# Fitting an antibody Fv to a plasmid stabilization protein from Paraburkholderia

The site on this Paraburkholderia plasmid stabilization protein posed a mixed chemical problem. Leucines, a methionine and a terminal isoleucine lay among histidines and other polar residues, so a binder had to cover greasy surface without stranding groups that need hydrogen bonds. Every structure and effect described here was computed, and none was measured.

Target sequence: MTHRVVILESAEDDIREIRRYVVSQFGQNTWSQTWSTLKQTIRRLADFPDSGGRVDELRELNMIQFRQVISGANRVVYQVADDMVYVHVVCDSRMDLTALLHRRLLRSI

Starting Fv: VH: QVQLVQSGAEVKKPGASVKVSCKAFGYTYLLYIIHWVRQAPGQGLEWVGWILFYKGETRYAQKFQGRVTMTRDTSISTAYMELSRLRSDDTAVYYCARRENPFGILKYSWGQGTMVTVSS VL: DIQMTQSPSSVSASVGDRVTIACQASQYVSNKLNWYQQRPGKAPQLLIYAASKLQSGVPSRFSGSGSGTDFTLTINSLQPEDFATYYCQQTYSYPLTFGGGTKLEIK

Predicted starting complex, target first:
């Protein structure tokens, strides 16, 4: 069953931050390759929504419905609900995800 | 729906301390903020501070810095606010309010309030 | 600290009326402005956040507008349950300060 993939605004912001960093540090060509890989990874979730692994950090927060897939140096954190895939986070796979989510929580106190 | 139940009314003498509890009931994620807000009789609302429930990080209004301590016990889903060196102008209803936004959906719940009366 | 000034401090109105409550910040607060309703003897409840976004479950007769320093809460076609005290709160900088409140009374 093919799912519809939605990149949520929070994940779009994440992608823009990655773009700014990658272009600044490694140049436009590296960003083009990074973006191509991210797009492919995200698009595959339409056909393979359950292919992602567990997210241990989120399970410790009682957020057990989320999965992740790796895309080069990045990871994509998503949730499957009904026939939809919602992409919530895109970040460097070594980034502290819990710290990222705490910063998001505090940004809208 | 998450329900917040606060501890009962307290009567204290000046110079004492009070510790108010706020227990959450219902299924929830651990990533949320508990605000503490007080209201003196017949007056408006005043923000005291917040605690980030999972990590225990706090922020206090400068007015209360040095007199307030916010803590939590994650095993029983309970937050605490302790106010020391009480004065008569600390007489107020103290509310806890839980803010969570699991990935963009804002949820905001209030406790019923705890009356703290400071009198000699 | 950012001071929040509400006006009027009280207003009398009838069921079906339209009421507007103003809130002014002493400094720029972007759209970081909440509105709360408090009925007598009850905890406050969030009505509006980010100046204009309606909290889930809040009737559409409530609306908020403004940004920067000047903000407005509007209640269209007042209902009996709307007679309460209303507070604004800025969430832009610490401490998170409230306005003095506006008491909405039945005429």
């Amino acid at each position: 069953m093919t799912h519809r993939v939605v990149i949520l605004e929070s994940a779009e912001d994440d992608i823009r931050e990655i773009r700014r960093y990658v272009v600044s540090q490694f140049g436009q060509n590296t960003w083009s390759q990074t973006w191509s890989t991210l797009k492919q990874t995200i698009r595959r979730l339409a056909d393979f929504p359950d292919s992602g692994g567990r997210v241990d950090e989120l399970r410790e927060l009682n957020m057990i419905q989320f999965r992740q897939v790796i895309s080069g140096a990045n990871r994509v954190v998503y949730q499957v609900a009904d026939d939809m895939v919602y992409v919530h986070v895109v970040c460097d796979s070594r980034m502290d995800l819990t710290a990222l989510l705490h910063r998001r929580l505090l940004r809208s106190i | 729906q998450v329900q917040l139940v606060q501890s009962g009314a307290e009567v204290k003498k000046p110079g004492a301390s009070v510790k108010v509890s706020c227990k959450a009931f219902g299924y929830t994620y651990l990533l949320y903020i508990i605000h503490w807000v007080r209201q003196a009789p017949g007056q408006g609302l005043e923000w005291v501070g917040w605690i980030l429930f999972y990590k225990g990080e706090t922020r206090y209004a400068q007015k209360f810095q040095g007199r307030v301590t916010m803590t939590r016990d994650t095993s029983i889903s309970t937050a605490y606010m302790e106010l020391s060196r009480l004065r008569s102008d600390d007489t107020a209803v103290y509310y806890c309010a839980r803010r969570e936004n699991p990935f963009g959906i804002l949820k905001y719940s209030w406790g019923q309030g705890t009356m703290v009366t400071v009198s000699s | 600290d950012i001071q929040m000034t509400q006006s009027p401090s009280s207003v009398s109105a009838s069921v079906g009326d339209r009421v507007t409550i103003a809130c002014q910040a002493s400094q720029y607060v972007s759209n970081k402005l909440n509105w709360y309703q408090q009925r007598p003897g009850k905890a406050p409840q969030l009505l509006i956040y980010a100046a204009s976004k309606l909290q889930s479950g809040v009737p559409s007769r409530f609306s908020g507008s403004g940004s920067g320093t000047d903000f407005t809460l509007t209640i269209n076609s007042l209902q009996p349950e709307d007679f309460a005290t209303y507070y604004c709160q800025q969430t832009y900088s610490y401490p998170l300060t409230f306005g003095g409140g506006t008491k909405l009374e039945i005429k």

Numbering is sequential along each chain. Binder residues are marked heavy or light, and all others belong to the target. Each candidate was made from and compared with the current lead, initially the starting Fv.

## CDR-H1 and the CDR3 loops

Heavy Leu30Ile altered a CDR-H1 residue that rested against Leu61 and shared a backbone hydrogen bond with it. Predicted binding was weaker. No reliable pose emerged, so it is only a guess that branching nearer the backbone disturbed this pairing.

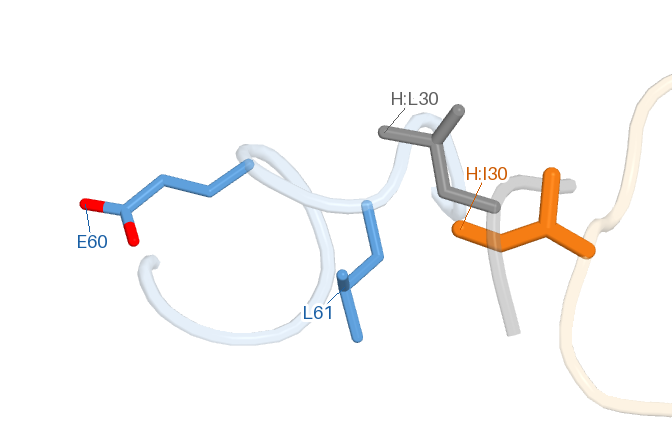
Heavy Leu30Ile beside Glu60 and Leu61, with the old side chain gray, the new one orange and target residues blue. Each close-up shows one of several predicted models, with close polar atoms joined by dashes; the text counts only contacts that most of the models share.

Heavy Glu57Ser + heavy Phe103Met + light Thr91Leu spanned three loops. The glutamate had grazed Leu106, the threonine had met Ile109, and the CDR-H3 phenylalanine had lain against Met63, Phe66, His88 and Leu101. The predicted effect was positive, and this became the current lead. The serine made no lasting contact, the leucine kept Ile109, and the methionine traded Met63 for Val89. A flexible side chain near Phe66 or a greasier partner for Ile109 may have helped, but neither was tested alone.

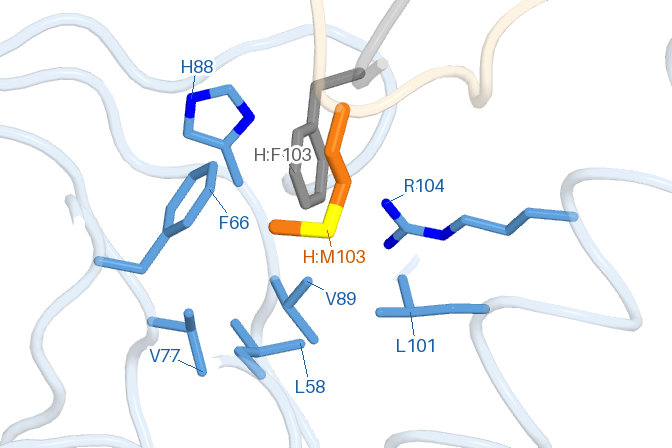
Heavy Phe103Met among Phe66, His88, Val89 and Leu101.

Heavy Tyr29Phe removed the hydroxyl from a CDR-H1 residue that touched Met63 and hydrogen-bonded to Gln65. The modelled interaction got weaker. The ring contacted Asn62, Met63 and Gln65 without that bond, suggesting that the hydroxyl was useful here.

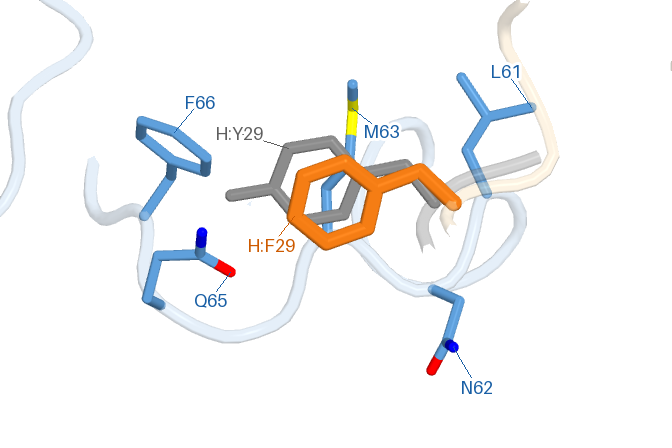
Heavy Tyr29Phe near Asn62, Met63 and Gln65.

Heavy His35Ile changed a residue at the end of CDR-H1 that scarcely reached Ile109. By the model, this candidate was more likely to bind, and it became the current lead. The isoleucine settled against Ile109, plausibly a better nonpolar match, while heavy Tyr54 gained contacts with Glu60 and His102.

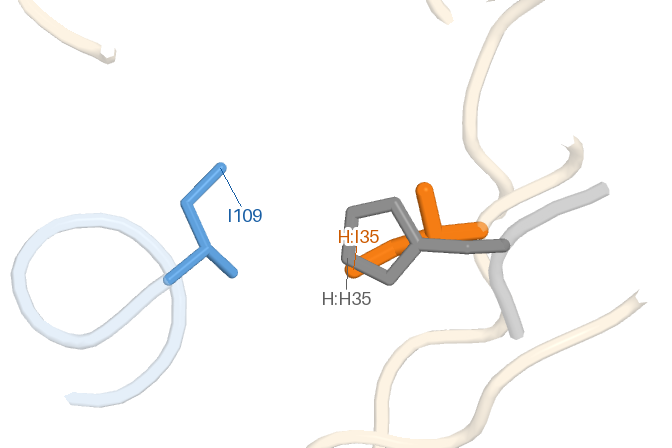
Heavy His35Ile next to Ile109.

In heavy Tyr29Trp + heavy Leu106Ile + light Leu91Tyr, the old tyrosine had engaged Met63 and Gln65, the heavy leucine Ser108, and the light leucine Ile109. Predicted binding was about the same, so the current lead stayed. The tryptophan met Met63 and Phe66, the isoleucine only brushed Ser108, and the new tyrosine covered Ser108 and Ile109. Gains and losses may have cancelled.

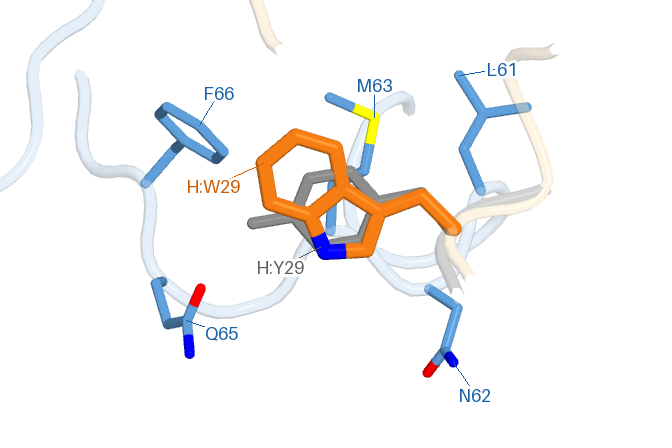
Heavy Tyr29Trp near Met63, Gln65 and Phe66.

## Around target His102, His88 and Asn62

Heavy Leu52Ile + heavy Met103Leu + light Leu91Ile reshaped three hydrophobic side chains. Heavy Leu52, in CDR-H2, had touched His102 and Leu106, and light Leu91 had touched Ile109. The methionine had reached Leu58, Met63, Phe66, His88, Val89 and Leu101. The candidate scored far below the current lead. Both isoleucines kept those partners, but heavy Leu103 lost Leu58, Val89 and Leu101. Its shorter reach may have mattered, although the replacements were not separated.

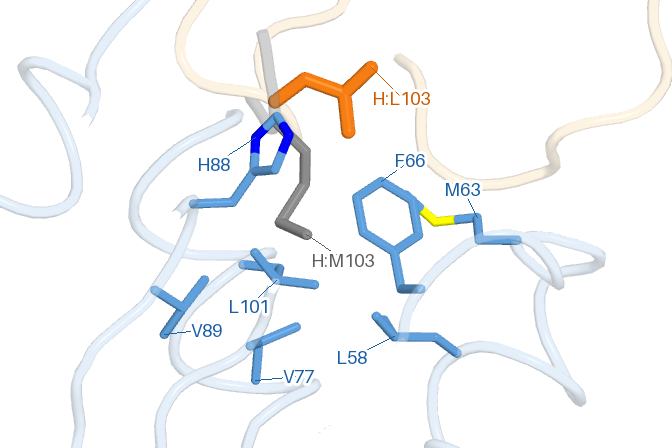
Heavy Met103Leu among Leu58, Phe66, His88, Val89 and Leu101.

Heavy Tyr27Ser + heavy Thr28Asn + light Asn34Phe replaced two CDR-H1 residues hydrogen-bonded to Asn62 and a CDR-L1 residue bonded to the Ile109 backbone. The predicted effect was roughly neutral, and none was kept. The serine let go of the target and the phenylalanine skimmed Ser108, while heavy Asn28 retained the backbone bond and added packing against Asn62. The lost bonds were perhaps dispensable, or were compensated.

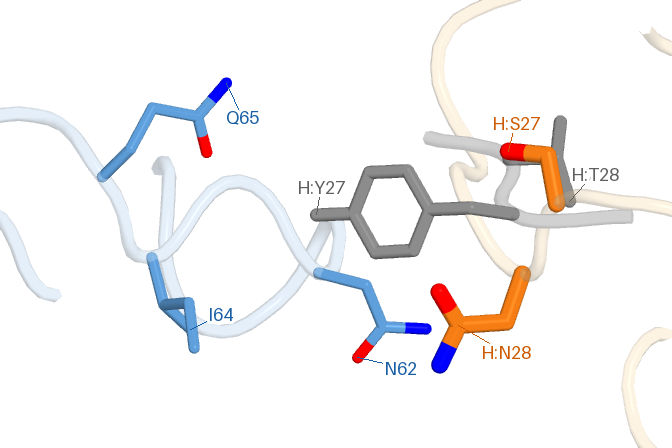
Heavy Tyr27Ser + heavy Thr28Asn beside Asn62, Ile64 and Gln65.

Heavy Leu52Ile + heavy Phe53Asp + heavy Met103Leu changed the leucine on His102 and Leu106, a phenylalanine with no stable contact, and the methionine in the Phe66 patch. Predicted binding was much weaker. The isoleucine exchanged its packing for a backbone bond to His102, the aspartate lay against His102, and heavy Leu103 lost Leu58, Met63 and Val89. Two large losses now shared the replacements at heavy 52 and 103, casting suspicion on that pair without singling out either.

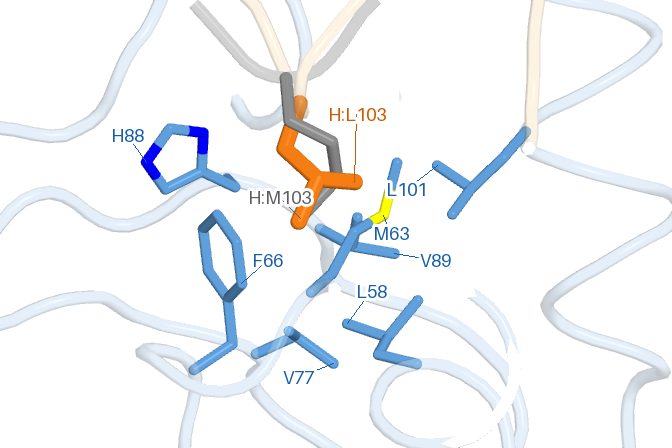
Heavy Met103Leu with Met63, Phe66, His88 and Leu101.

Heavy Tyr54His changed a CDR-H2 ring that hydrogen-bonded to Glu60 and leaned on Leu61 and His102. The model rated this candidate less likely to bind. Histidine kept only Leu61, probably being too short to span all three.

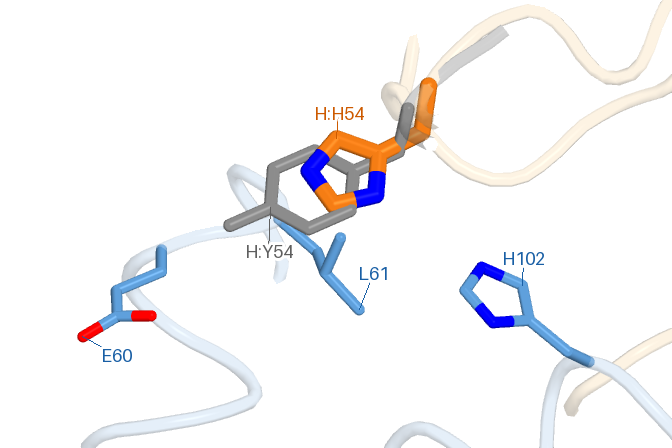
Heavy Tyr54His near Glu60, Leu61 and His102.

Heavy Met103Gln put an amide in place of the thioether that lay in the largely nonpolar Phe66 patch. The predicted effect was negative. Glutamine made only glancing contacts with Leu8, Gln79, Tyr86 and His88. Since the two side chains are similar in length, polarity was the likelier problem.

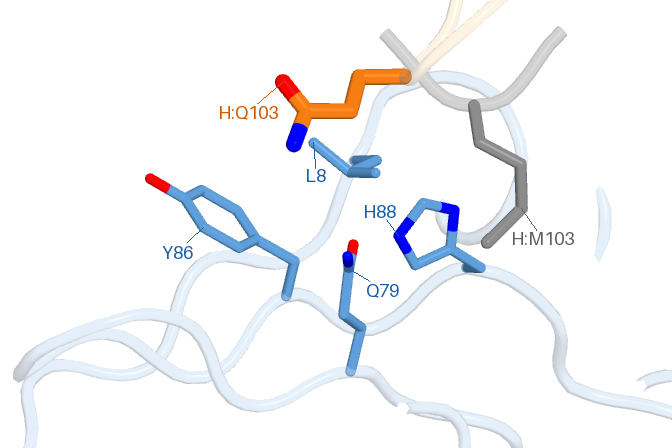
Heavy Met103Gln near Leu8, Gln79, Tyr86 and His88, with the old binder overlaid on the new pose.

## The target's C-terminal helix and its neighbors

Heavy Ile33Lys introduced a charge where CDR-H1 pressed against Leu105 and Ile109. The modelled interaction got much weaker. The complex could not be placed with confidence, though burying a charge against these aliphatic residues would be expected to be costly.

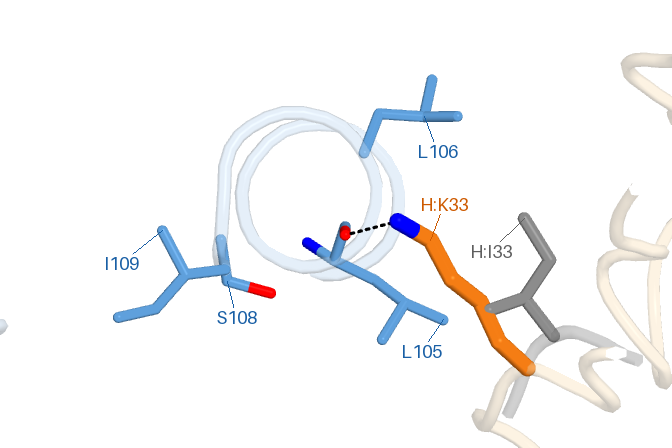
Heavy Ile33Lys with Leu105, Leu106, Ser108 and Ile109.

Heavy Ile33Phe offered the same partners, Leu105 and Ile109, an aromatic ring. It scored far below the current lead, again without a dependable pose. Hydrophobicity alone was apparently insufficient, and both results suggest a space suited to a compact side chain.

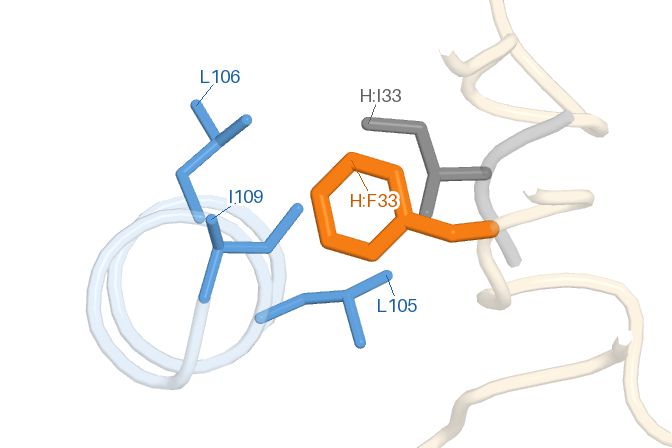
Heavy Ile33Phe with Leu105, Leu106 and Ile109.

Heavy Tyr54Arg placed a positive charge where the ring had bridged Glu60, Leu61 and His102. Predicted binding was far weaker. Arginine touched only Leu61 and formed no salt bridge with Glu60. As with histidine, losing the long aromatic shape of tyrosine may explain the result.

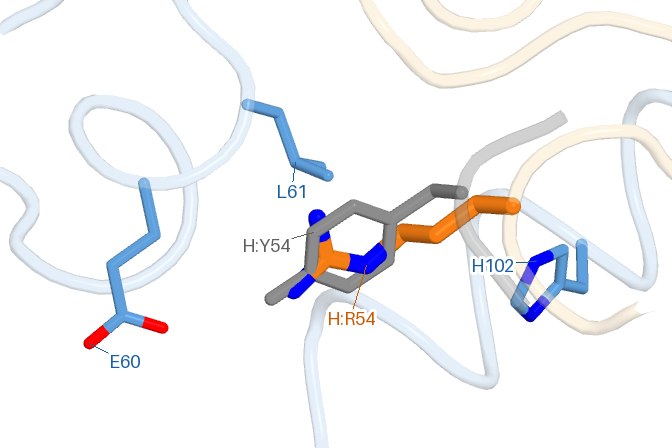
Heavy Tyr54Arg near Glu60, Leu61 and His102.

Heavy Arg99His shortened a CDR-H3 residue that bonded to the Ser108 backbone and touched Ile109. The modelled interaction got stronger, making this the current lead. Histidine hydrogen-bonded to Ser108 and kept Ile109. Nearby, heavy Leu31 gained Leu105, heavy Ile33 gained Leu106, and heavy Asn101 gained Ser108, although some other CDR-H3 contacts disappeared. The smaller residue may have let the helix sit closer to CDR-H1.

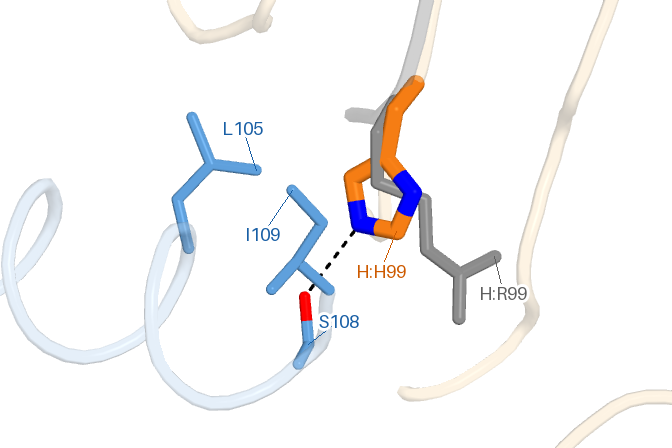
Heavy Arg99His beside Leu105, Ser108 and Ile109.

## The CDR-H1 and CDR-H2 surface

Heavy Tyr29Val + heavy Leu31Ser + heavy Ile33Val shrank three side chains. The tyrosine had contacted Asn62 and Met63, the leucine Met63, Leu101, His102 and Leu105, and the isoleucine Leu105 and Leu106. The predicted effect was strongly negative. Heavy Val29 kept Met63 and heavy Val33 met Leu105 and Ile109, while the serine touched Leu61 and bonded to His102. Lost nonpolar bulk probably outweighed that new bond, but no single replacement could be blamed.

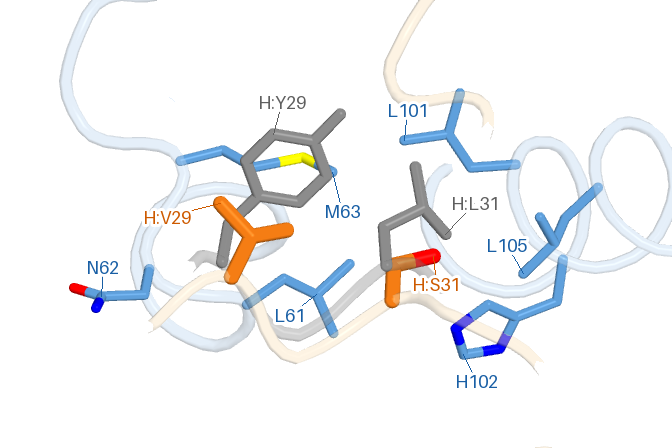
Heavy Tyr29Val + heavy Leu31Ser among Asn62, Met63, His102 and Leu105.

Heavy Leu52Asp put a carboxylate where leucine had covered His102 and Leu106. This candidate scored below the current lead. Aspartate kept His102 and hydrogen-bonded to it but gave up Leu106, apparently a poor exchange on this greasy helix face.

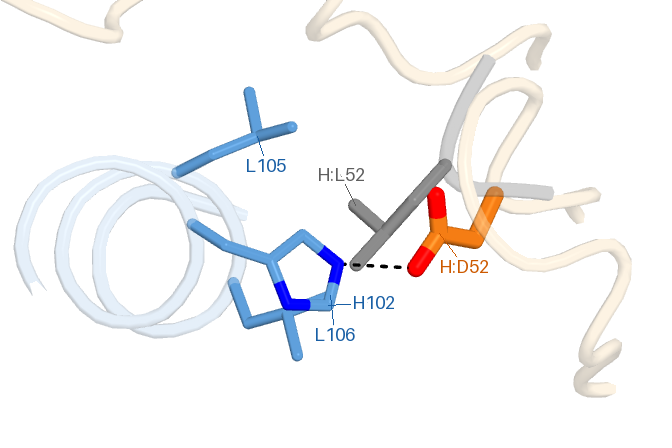
Heavy Leu52Asp beside His102, Leu105 and Leu106.

Heavy Tyr29Phe was tried again, now with the tyrosine resting on Asn62 and Met63. By the model, binding was much less likely. The pose moved, phenylalanine kept only Met63, and other heavy residues lost contacts with Leu106 and Ile109. This tyrosine had no Gln65 bond to lose, so the contacts did not explain why its hydroxyl mattered so much.

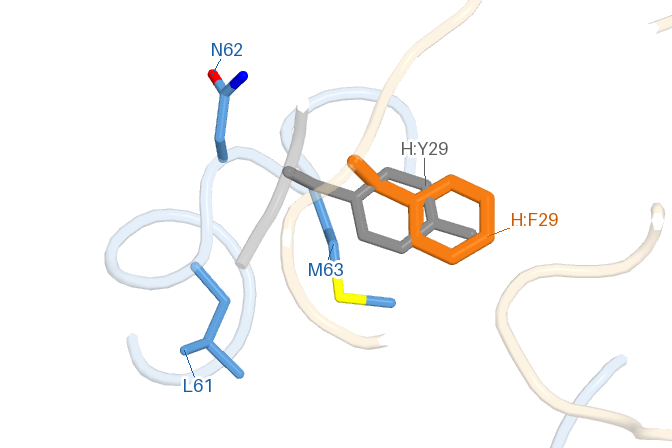
Heavy Tyr29Phe near Leu61, Asn62 and Met63.

Heavy Trp50Val removed a large CDR-H2 ring that lay against Leu106. Predicted binding became much weaker. Valine made no stable target contact, and heavy Ile35 lost Ile109, suggesting that the tryptophan also supported neighboring packing.

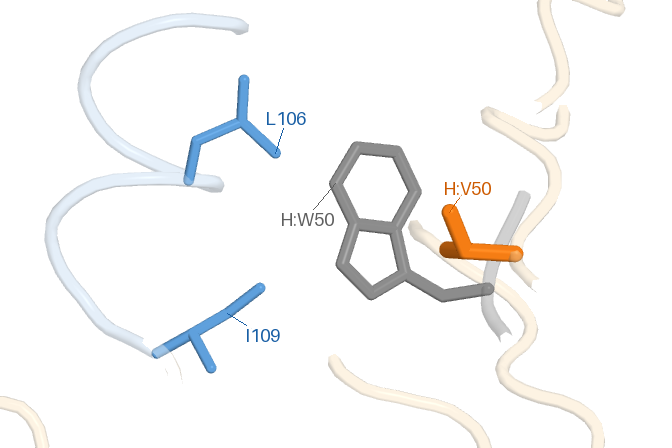
Heavy Trp50Val with Leu106 and Ile109.

## What this target wants from a binder

The best design carried heavy His35Ile + heavy Glu57Ser + heavy Arg99His + heavy Phe103Met + light Thr91Leu. It scored far above the start, with moderate confidence in its predicted interface.

Final Fv: VH: QVQLVQSGAEVKKPGASVKVSCKAFGYTYLLYIIIWVRQAPGQGLEWVGWILFYKGSTRYAQKFQGRVTMTRDTSISTAYMELSRLRSDDTAVYYCARHENPMGILKYSWGQGTMVTVSS VL: DIQMTQSPSSVSASVGDRVTIACQASQYVSNKLNWYQQRPGKAPQLLIYAASKLQSGVPSRFSGSGSGTDFTLTINSLQPEDFATYYCQQLYSYPLTFGGGTKLEIK

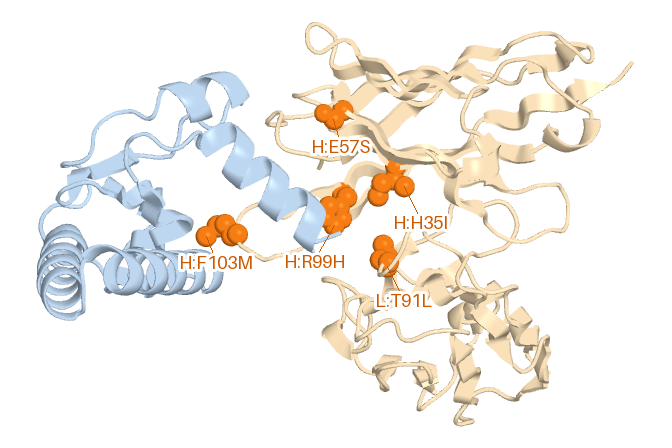
The whole final complex, with the target pale blue, the binder pale orange and side chains that differ from the start as orange spheres.

The predictions favored closely fitted nonpolar cover for Leu105, Leu106 and Ile109. That came from aliphatic side chains at heavy 31, 33, 35 and 52 and light 91, with a large ring at heavy 50. Beside them, histidine at heavy 99 was preferred to arginine as a partner for Ser108.

Along Leu61 to Met63, the model favored leucine at heavy 30 with its backbone bond, and tyrosines at heavy 29 and 54, although tryptophan at heavy 29 was tolerated in one combination. Heavy 103 appeared to suit flexible, nonpolar methionine, but its partners varied and ended as Tyr86 and His88, so its exact seat was uncertain.

The predictions argued against lysine or phenylalanine at heavy 33, aspartate at heavy 52, glutamine at heavy 103, and shrinking heavy 50 or the CDR-H1 contacts as a group. Even conservative replacements, such as heavy Leu30Ile and heavy Tyr29Phe, weakened predicted binding.